Mutations in a minibinder against a YabP/YqfC family sporulation protein

A tyrosine on an accessible strand marks this site, offering its backbone for strand pairing and its ring for packing. It belongs to the target, a YabP/YqfC family sporulation protein from Bacillota, which is paired here with a 94-residue minibinder. All structures and changes in binding come from computation, and none from measurement.

Target sequence: MAFSKELEEKLGQVVGEVTCRIEWLPNLGVIVEGGKGLYYYSPECVKVRAKGGMVVVEGEGLYVYETRTDEVVLRGRAASVRWE

Starting binder sequence: DDEYTINITFLAKNPQHVFFKIDQFFKSALEDESDDTSYSIRLDPENNILTAEVDNASDRFVEKLEDFLEELEEEVEDEGGGLEYEIRIRRKQQ

Structure prediction before any mutation:
């Protein structure tokens, strides 16, 4: 299913240009797609650089599980995810 | 254009610290590579093993990587950590 193309267009018009996508799986972790790299890491706070800002994940027992060219996968208990 | 597949296995006492350094290097080095170059780094948290793969790497990337790994090993040793790695580089067939 090509959910993403139509939804991306609508979301882009409402909130401006989207620079990354964040998926929060409360019992597993957080996936940041479109990130430009890790900026800061601790078990309580992970910051991922993205175009135009920073994705900040706060929680407990956070760790980087996987990175790819445009993706960061965090594991642990994320309590908040925000853009700065 | 030469194209290489690179596979690296790291055994690190502090895998998150090493992960951070490796990812920073890959992100920076890929800025000079074609759009076809990609990588992944994955942690096996039970065994403190990091596995990295690079696809479509250039000769220049390989040279930078070899220099980086030598520097990383020294840096981790100076910090009191342990780092062992194996690297395999294979030229892709046409």
């Amino acid at each position: 299913m090509a959910f993403s193309k139509e939804l991306e267009e609508k979301l882009g018009q409402v909130v401006g240009e989207v620079t990354c996508r964040i998926e929060w799986l409360p019992n597993l972790g957080v996936i940041v797609e479109g990130g430009k790299g890790l900026y800061y890491y601790s078990p309580e706070c992970v910051k991922v650089r993205a175009k135009g800002g920073m994705v900040v994940v706060e929680g407990e027992g956070l760790y980087v599980y996987e990175t790819r060219t445009d993706e960061v996968v965090l594991r642990g208990r994320a309590a908040s995810v925000r853009w700065e | 254009d030469d194209e290489y597949t690179i596979n690296i296995t790291f055994l690190a006492k502090n895998p998150q610290h090493v992960f951070f350094k490796i990812d920073q290097f890959f992100k920076s080095a890929l800025e000079d590579e074609s759009d076809d170059t990609s990588y992944s780094i994955r942690l096996d948290p039970e065994n403190n093993i990091l596995t990295a793969e690079v696809d479509n790497a250039s000769d220049r990337f390989v040279e930078k990587l070899e220099d980086f790994l030598e520097e990383l090993e020294e840096e981790v040793e100076d910090e009191g950590g342990g780092l062992e790695y194996e690297i395999r580089i294979r030229r892709k067939q046409q």

That tyrosine is target Y65. In the starting model, Y39, I41 and L43 of the binder's second strand pair through their backbones with target T69, T67 and Y65, respectively. The binder's first helix lies across this target strand and the neighbouring segment from K36 to Y41. Mutated positions always refer to the binder.

1. I to V at position 41 and L to I at position 43 are computed to give far weaker binding than the starting design. The original strand residues pair with target T67 and Y65, and L43 also rests against target Y63 and Y65. The mutant cannot be placed reliably on the target, so no new contacts are available to explain the loss.

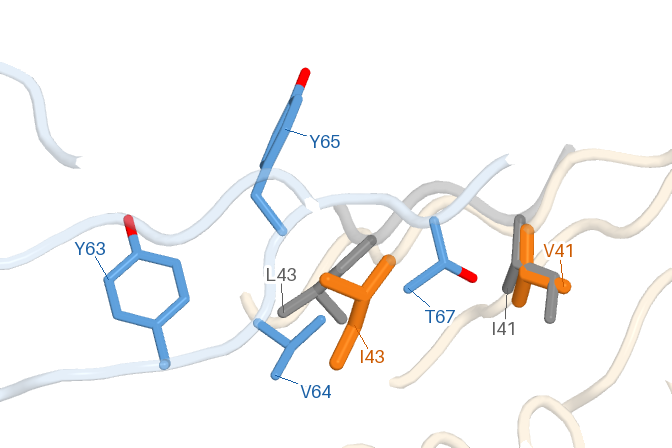
I to V at 41 and L to I at 43, with old side chains gray, new ones orange, and target Y63, V64, Y65 and T67 blue. Only one of the repeated predictions is pictured each time, with dashes for its possible hydrogen bonds; the text counts only contacts that most of the models share.

2. Under R to E at position 42 and P to L at position 45, the interface is predicted to weaken. Strand residue R42 forms a salt bridge with target E66. Glutamate hydrogen-bonds to target Y65 but brings like charges together, a plausible cost. In the adjoining loop, leucine packs against target Y63, which proline only grazes.

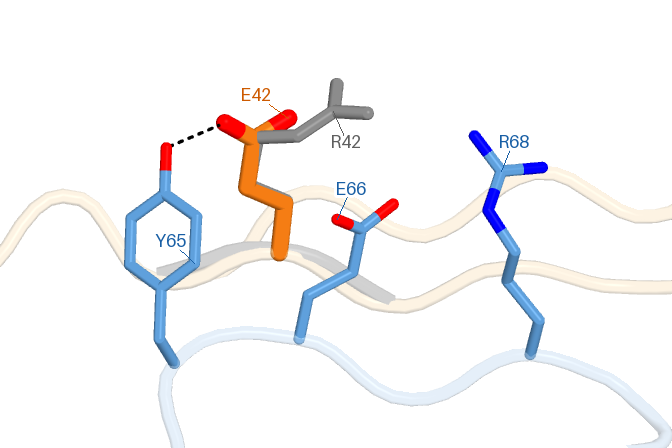
R to E at 42, beside target Y65, E66 and R68.

3. Compared with the running best, the binder carrying Q to W at position 16 and D to Q at position 23 shows a large loss of predicted affinity. The pose changes, and these helix positions trade partners. W16 lies against target L38 and T67, formerly met by D23, while Q23 takes over Q16's packing on target Y41, Y63 and V64 and its bond to the V64 backbone. The original arrangement may not accommodate the larger side chains.

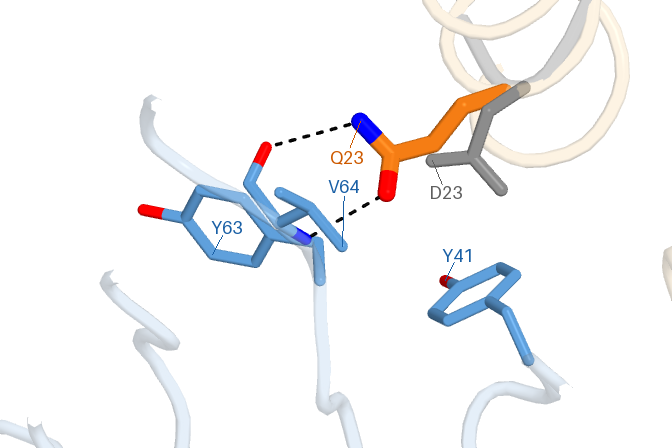
D to Q at 23, with the old binder laid onto the new pose, near target Y41, Y63 and V64.

4. The mutant with F to H at position 19 and F to L at position 20 should bind more avidly than the running best. On the first helix, H19 keeps contact with target V64, E66 and T67, gives up Y65, and adds a hydrogen bond to T67. L20 touches target L38, whereas phenylalanine spans L38 to Y40. Binder D23, Q24 and K27 gain bonds to the backbones of target L38, Y39 and T69, respectively, suggesting that the helix seats better with less bulk. Both mutations are carried forward.

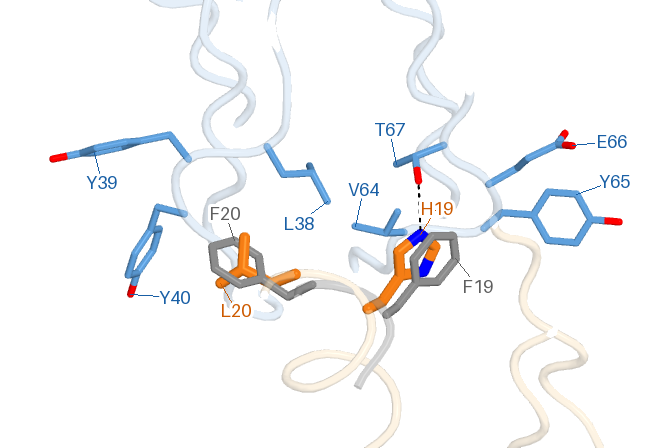
F to H at 19 and F to L at 20, among target L38 to Y40 and V64 to T67.

5. For K to Q at position 27 and L to F at position 43, the computed result is tighter binding. Helix residue Q27 stays against target K36 and G37 and bonded to the T69 backbone, but lacks lysine's bond to the R68 backbone. F43 retains leucine's contacts with target Y63 and Y65, and binder L30 regains contact with target T69. Less positive charge near target K36, or aromatic packing on the tyrosines, could be responsible. Both mutations join the running best.

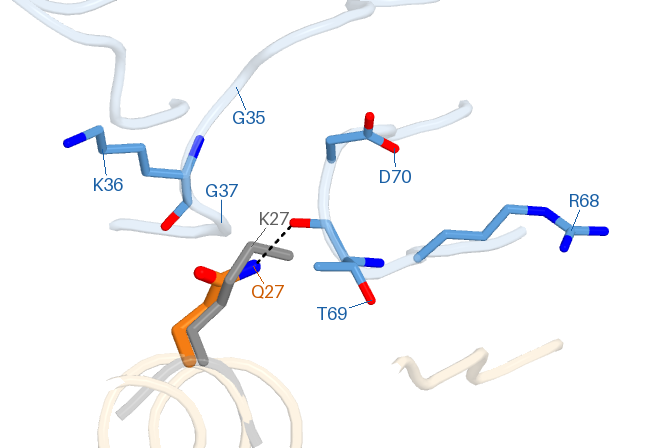
K to Q at 27, near target K36, G37, R68 and T69.

6. With Y to L at position 39 and E to A at position 63, the interface is expected to become weaker. Leucine preserves the packing on target R68 and T69 and the strand pairing, but loses tyrosine's hydrogen bond to the R68 backbone. That is the likelier cause, since position 63, on the second helix, has no stable target contact before or after.

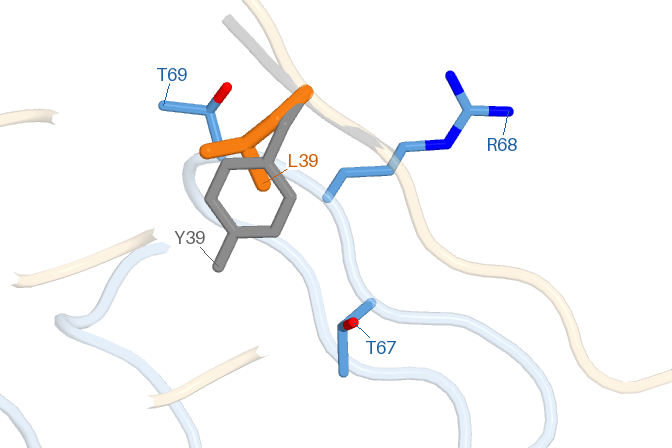
Y to L at 39, beside target T67, R68 and T69.

7. Relative to the running best, the candidate carrying P to K at position 45 and K to R at position 64 shows essentially no change in predicted affinity. Lysine packs on target Y63, which the loop proline merely brushes, without evident benefit. Position 64, on the second helix, stays out of the interface. Neither mutation is kept.

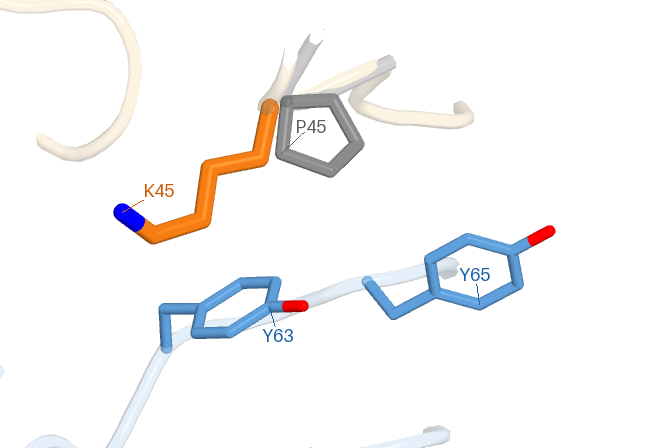
P to K at 45, near target Y63 and Y65.

8. The mutant with H to Q at position 19 and L to F at position 20 should bind less avidly than the running best. Q19 touches only target V64, losing E66 and the hydrogen bond to T67. F20 adds contact with target Y39, yet binder Q24 loses its bonds to the target L38 and Y39 backbones, and binder Y39 its bond to target R68. Broader packing apparently fails to repay the lost polar contacts.

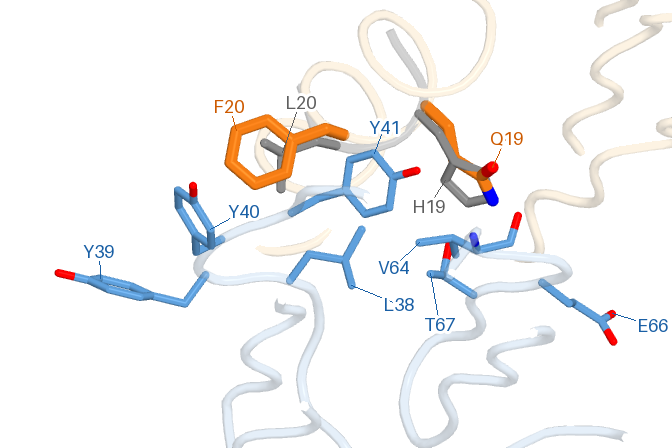
H to Q at 19 and L to F at 20, among target L38 to Y41, V64, E66 and T67.

9. Computed binding for S to T at position 40 and V to I at position 76 is about unaltered. On the strand, threonine keeps serine's contact with target R68 and also reaches target E66. Position 76, on the second helix, makes no lasting contact in either form. The running best stands.

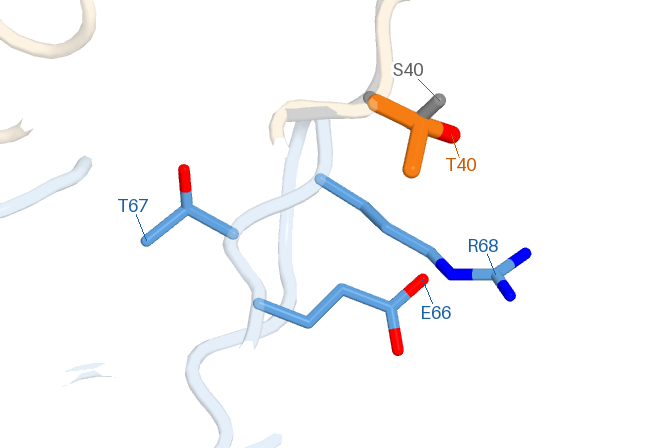
S to T at 40, beside target E66, T67 and R68.

10. Under Q to H at position 27 and R to E at position 42, the modelled interface becomes weaker. Histidine exchanges glutamine's bond to the target T69 backbone for one to the K36 backbone. E42 loses the packing on target Y65 and again replaces the salt bridge to target E66 with a like-charge pair. Repulsion fits both candidates bearing E42, although neither isolates it.

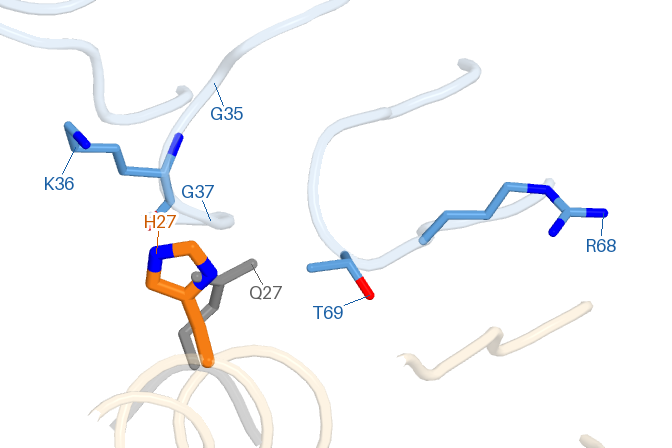
Q to H at 27, near target K36, G37 and T69.

11. Against the running best, the binder carrying Q to D at position 27 and I to V at position 41 shows a loss of predicted affinity. Aspartate only skims target K36 and G37 and no longer bonds to T69, perhaps because it is too short. Valine maintains the backbone pairing with target T67, so the visible loss lies at position 27.

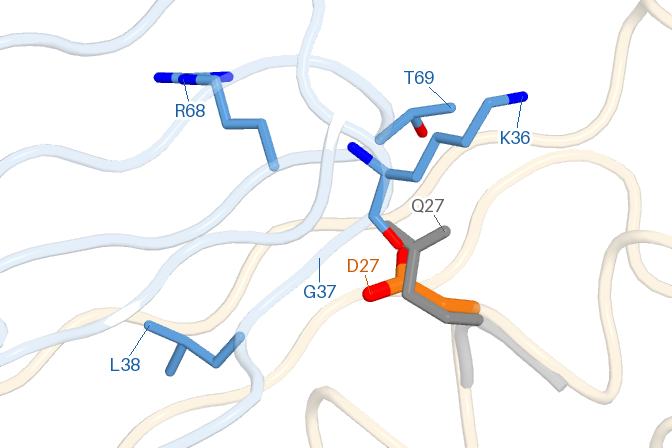
Q to D at 27, near target K36, G37, L38 and T69.

12. The mutant with E to K at position 66 and Q to P at position 93 should bind much as the running best does. These positions, on the second helix and near the binder's C terminus, have no persistent target contact before or after, which may explain why even a charge reversal matters little. Neither mutation is retained.

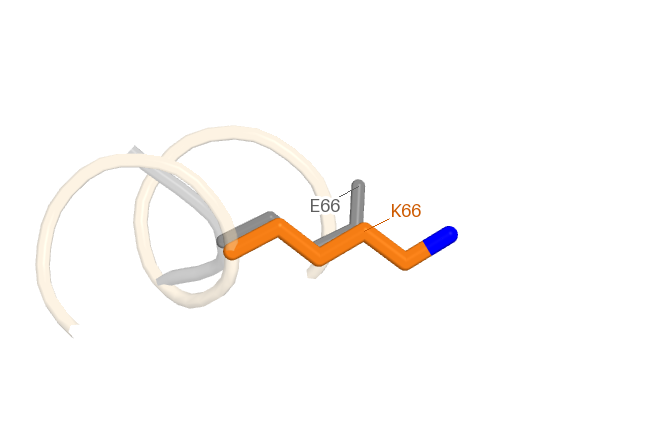
E to K at binder position 66, with no target residue close enough to draw.

13. L to M at position 20 and Q to Y at position 27 are computed to give far weaker binding. Methionine meets target L38 and Y40, as leucine does in the running best. Tyrosine remains against target K36 and G37 but lacks the bond to the T69 backbone. That loss may contribute, though the contacts hardly explain so large a drop.

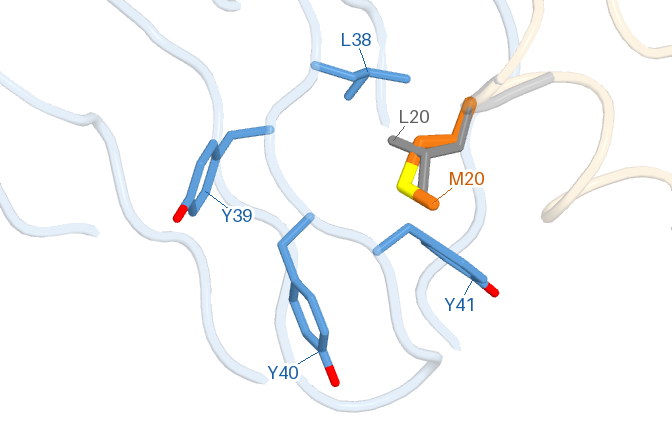
L to M at 20, facing target L38 to Y41.

14. With L to K at position 20 and S to L at position 40, the interface is predicted to weaken. Lysine keeps the contacts with target L38 and Y40 but brings a charge to a largely nonpolar patch. Binder L40 adds target E66 to serine's contact with R68, placing a hydrophobic group among charges. Either mismatch could account for the result.

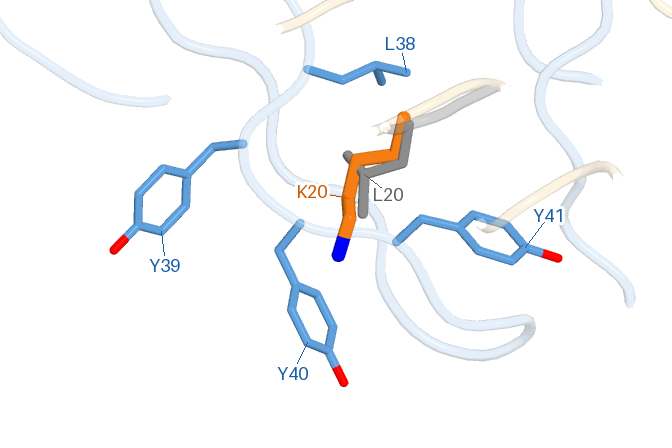
L to K at 20, facing target L38 to Y41.

15. Compared with the running best, the candidate carrying L to V at position 20 and Y to D at position 39 shows a large loss of modelled affinity. Valine leaves target L38 and Y40 for Y41. Aspartate hydrogen-bonds to target T69 but loses tyrosine's packing and its bond to R68. Binder Q24 loses its bond to target Y39, Q27 shifts its bond from target T69 to L38, and L30 parts from T69, suggesting a disturbance along the helix.

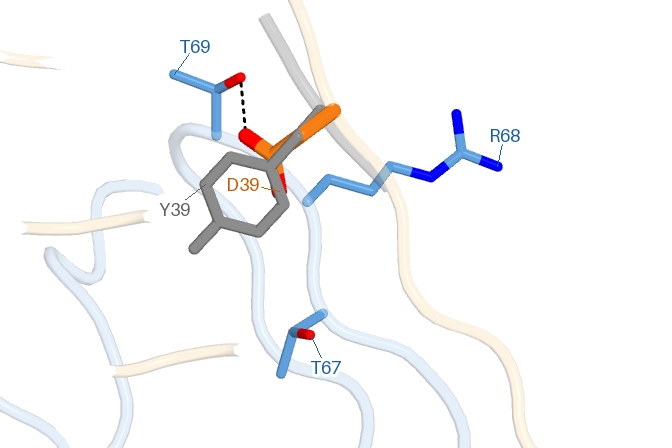
Y to D at 39, beside target T67, R68 and T69.

16. The mutant with Q to P at position 16 and I to L at position 41 should bind less avidly than the running best. Proline retains only target Y41, giving up Y63 and V64 along with the backbone bond, and may also distort the helix. Binder H19 loses target E66 and T67 and, with L20, now meets target Y41. L41 preserves the strand pairing with target T67.

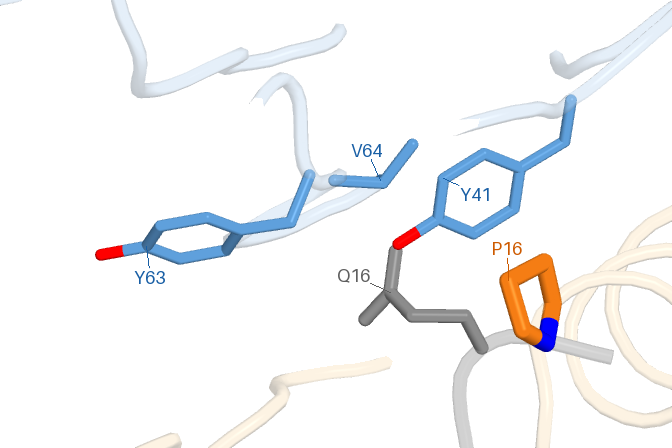
Q to P at 16, near target Y41, Y63 and V64.

17. For Q to N at position 27 and Y to G at position 39, the computed result is weaker binding. Asparagine, a shorter amide, scarcely reaches target K36 and G37 and loses the bond to T69. Glycine gives up tyrosine's packing and hydrogen bonds at target R68 and T69, and binder L30 also leaves T69. This end of the interface appears to loosen.

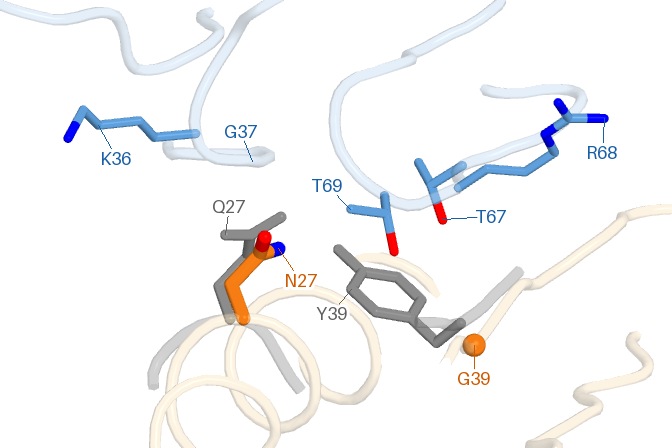
Y to G at 39 and Q to N at 27, near target K36, G37 and T67 to T69.

18. Under H to Y at position 19 and Y to N at position 39, the interface is expected to weaken. Y19 keeps histidine's contacts, adding target L38 and a bond to the T67 backbone, but binder D23 loses T67. Binder Q27 leaves target K36 and gains bonds to L38 and R49. N39 makes only glancing contact with target R68 and T69, and the lost packing and pairing there may outweigh the gains.

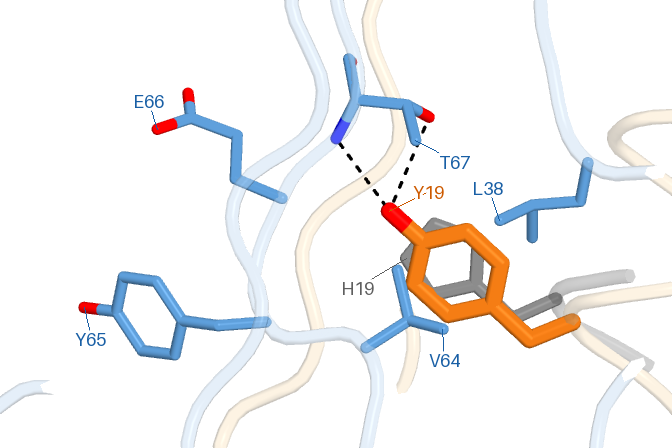
H to Y at 19, among target L38 and V64 to T67.

The overall best design is candidate 5, which is predicted to bind far better than the start, with a confidently modelled interface. It carries F to H at position 19, F to L at position 20, K to Q at position 27 and L to F at position 43.

Final binder sequence: DDEYTINITFLAKNPQHVHLKIDQFFQSALEDESDDTSYSIRFDPENNILTAEVDNASDRFVEKLEDFLEELEEEVEDEGGGLEYEIRIRRKQQ

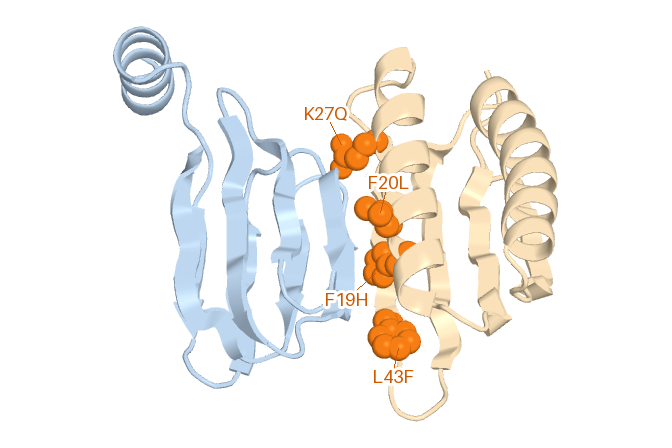
The final complex, with the target pale blue, the binder pale orange and the side chains that differ from the start as orange spheres.

The predictions favor a binder that pairs a strand with target Y65 to T69 and lays a hydrogen-bonding helix alongside. Because the mutations come in pairs, preferences at single positions remain inferences. On the strand, the favored residues are tyrosine at 39 against target R68 and T69, isoleucine at 41 paired with T67, arginine at 42 opposite E66, and phenylalanine at 43 against Y63 and Y65.

On the helix, the predictions favor glutamine at 16 for the target V64 backbone, histidine at 19 for T67, and a medium-sized hydrophobe, leucine, at 20 for L38 and Y40. Binder D23 and Q24 bond to the target backbone around L38, while glutamine at 27 appears to have the length and polarity to reach that of T69. The predictions argue against an acid at 42, replacing tyrosine at 39, shorter or aromatic residues at 27, a positive charge at 20, and proline or tryptophan at 16. Extra packing at 40 or 45 and mutations away from the interface bring no predicted gain.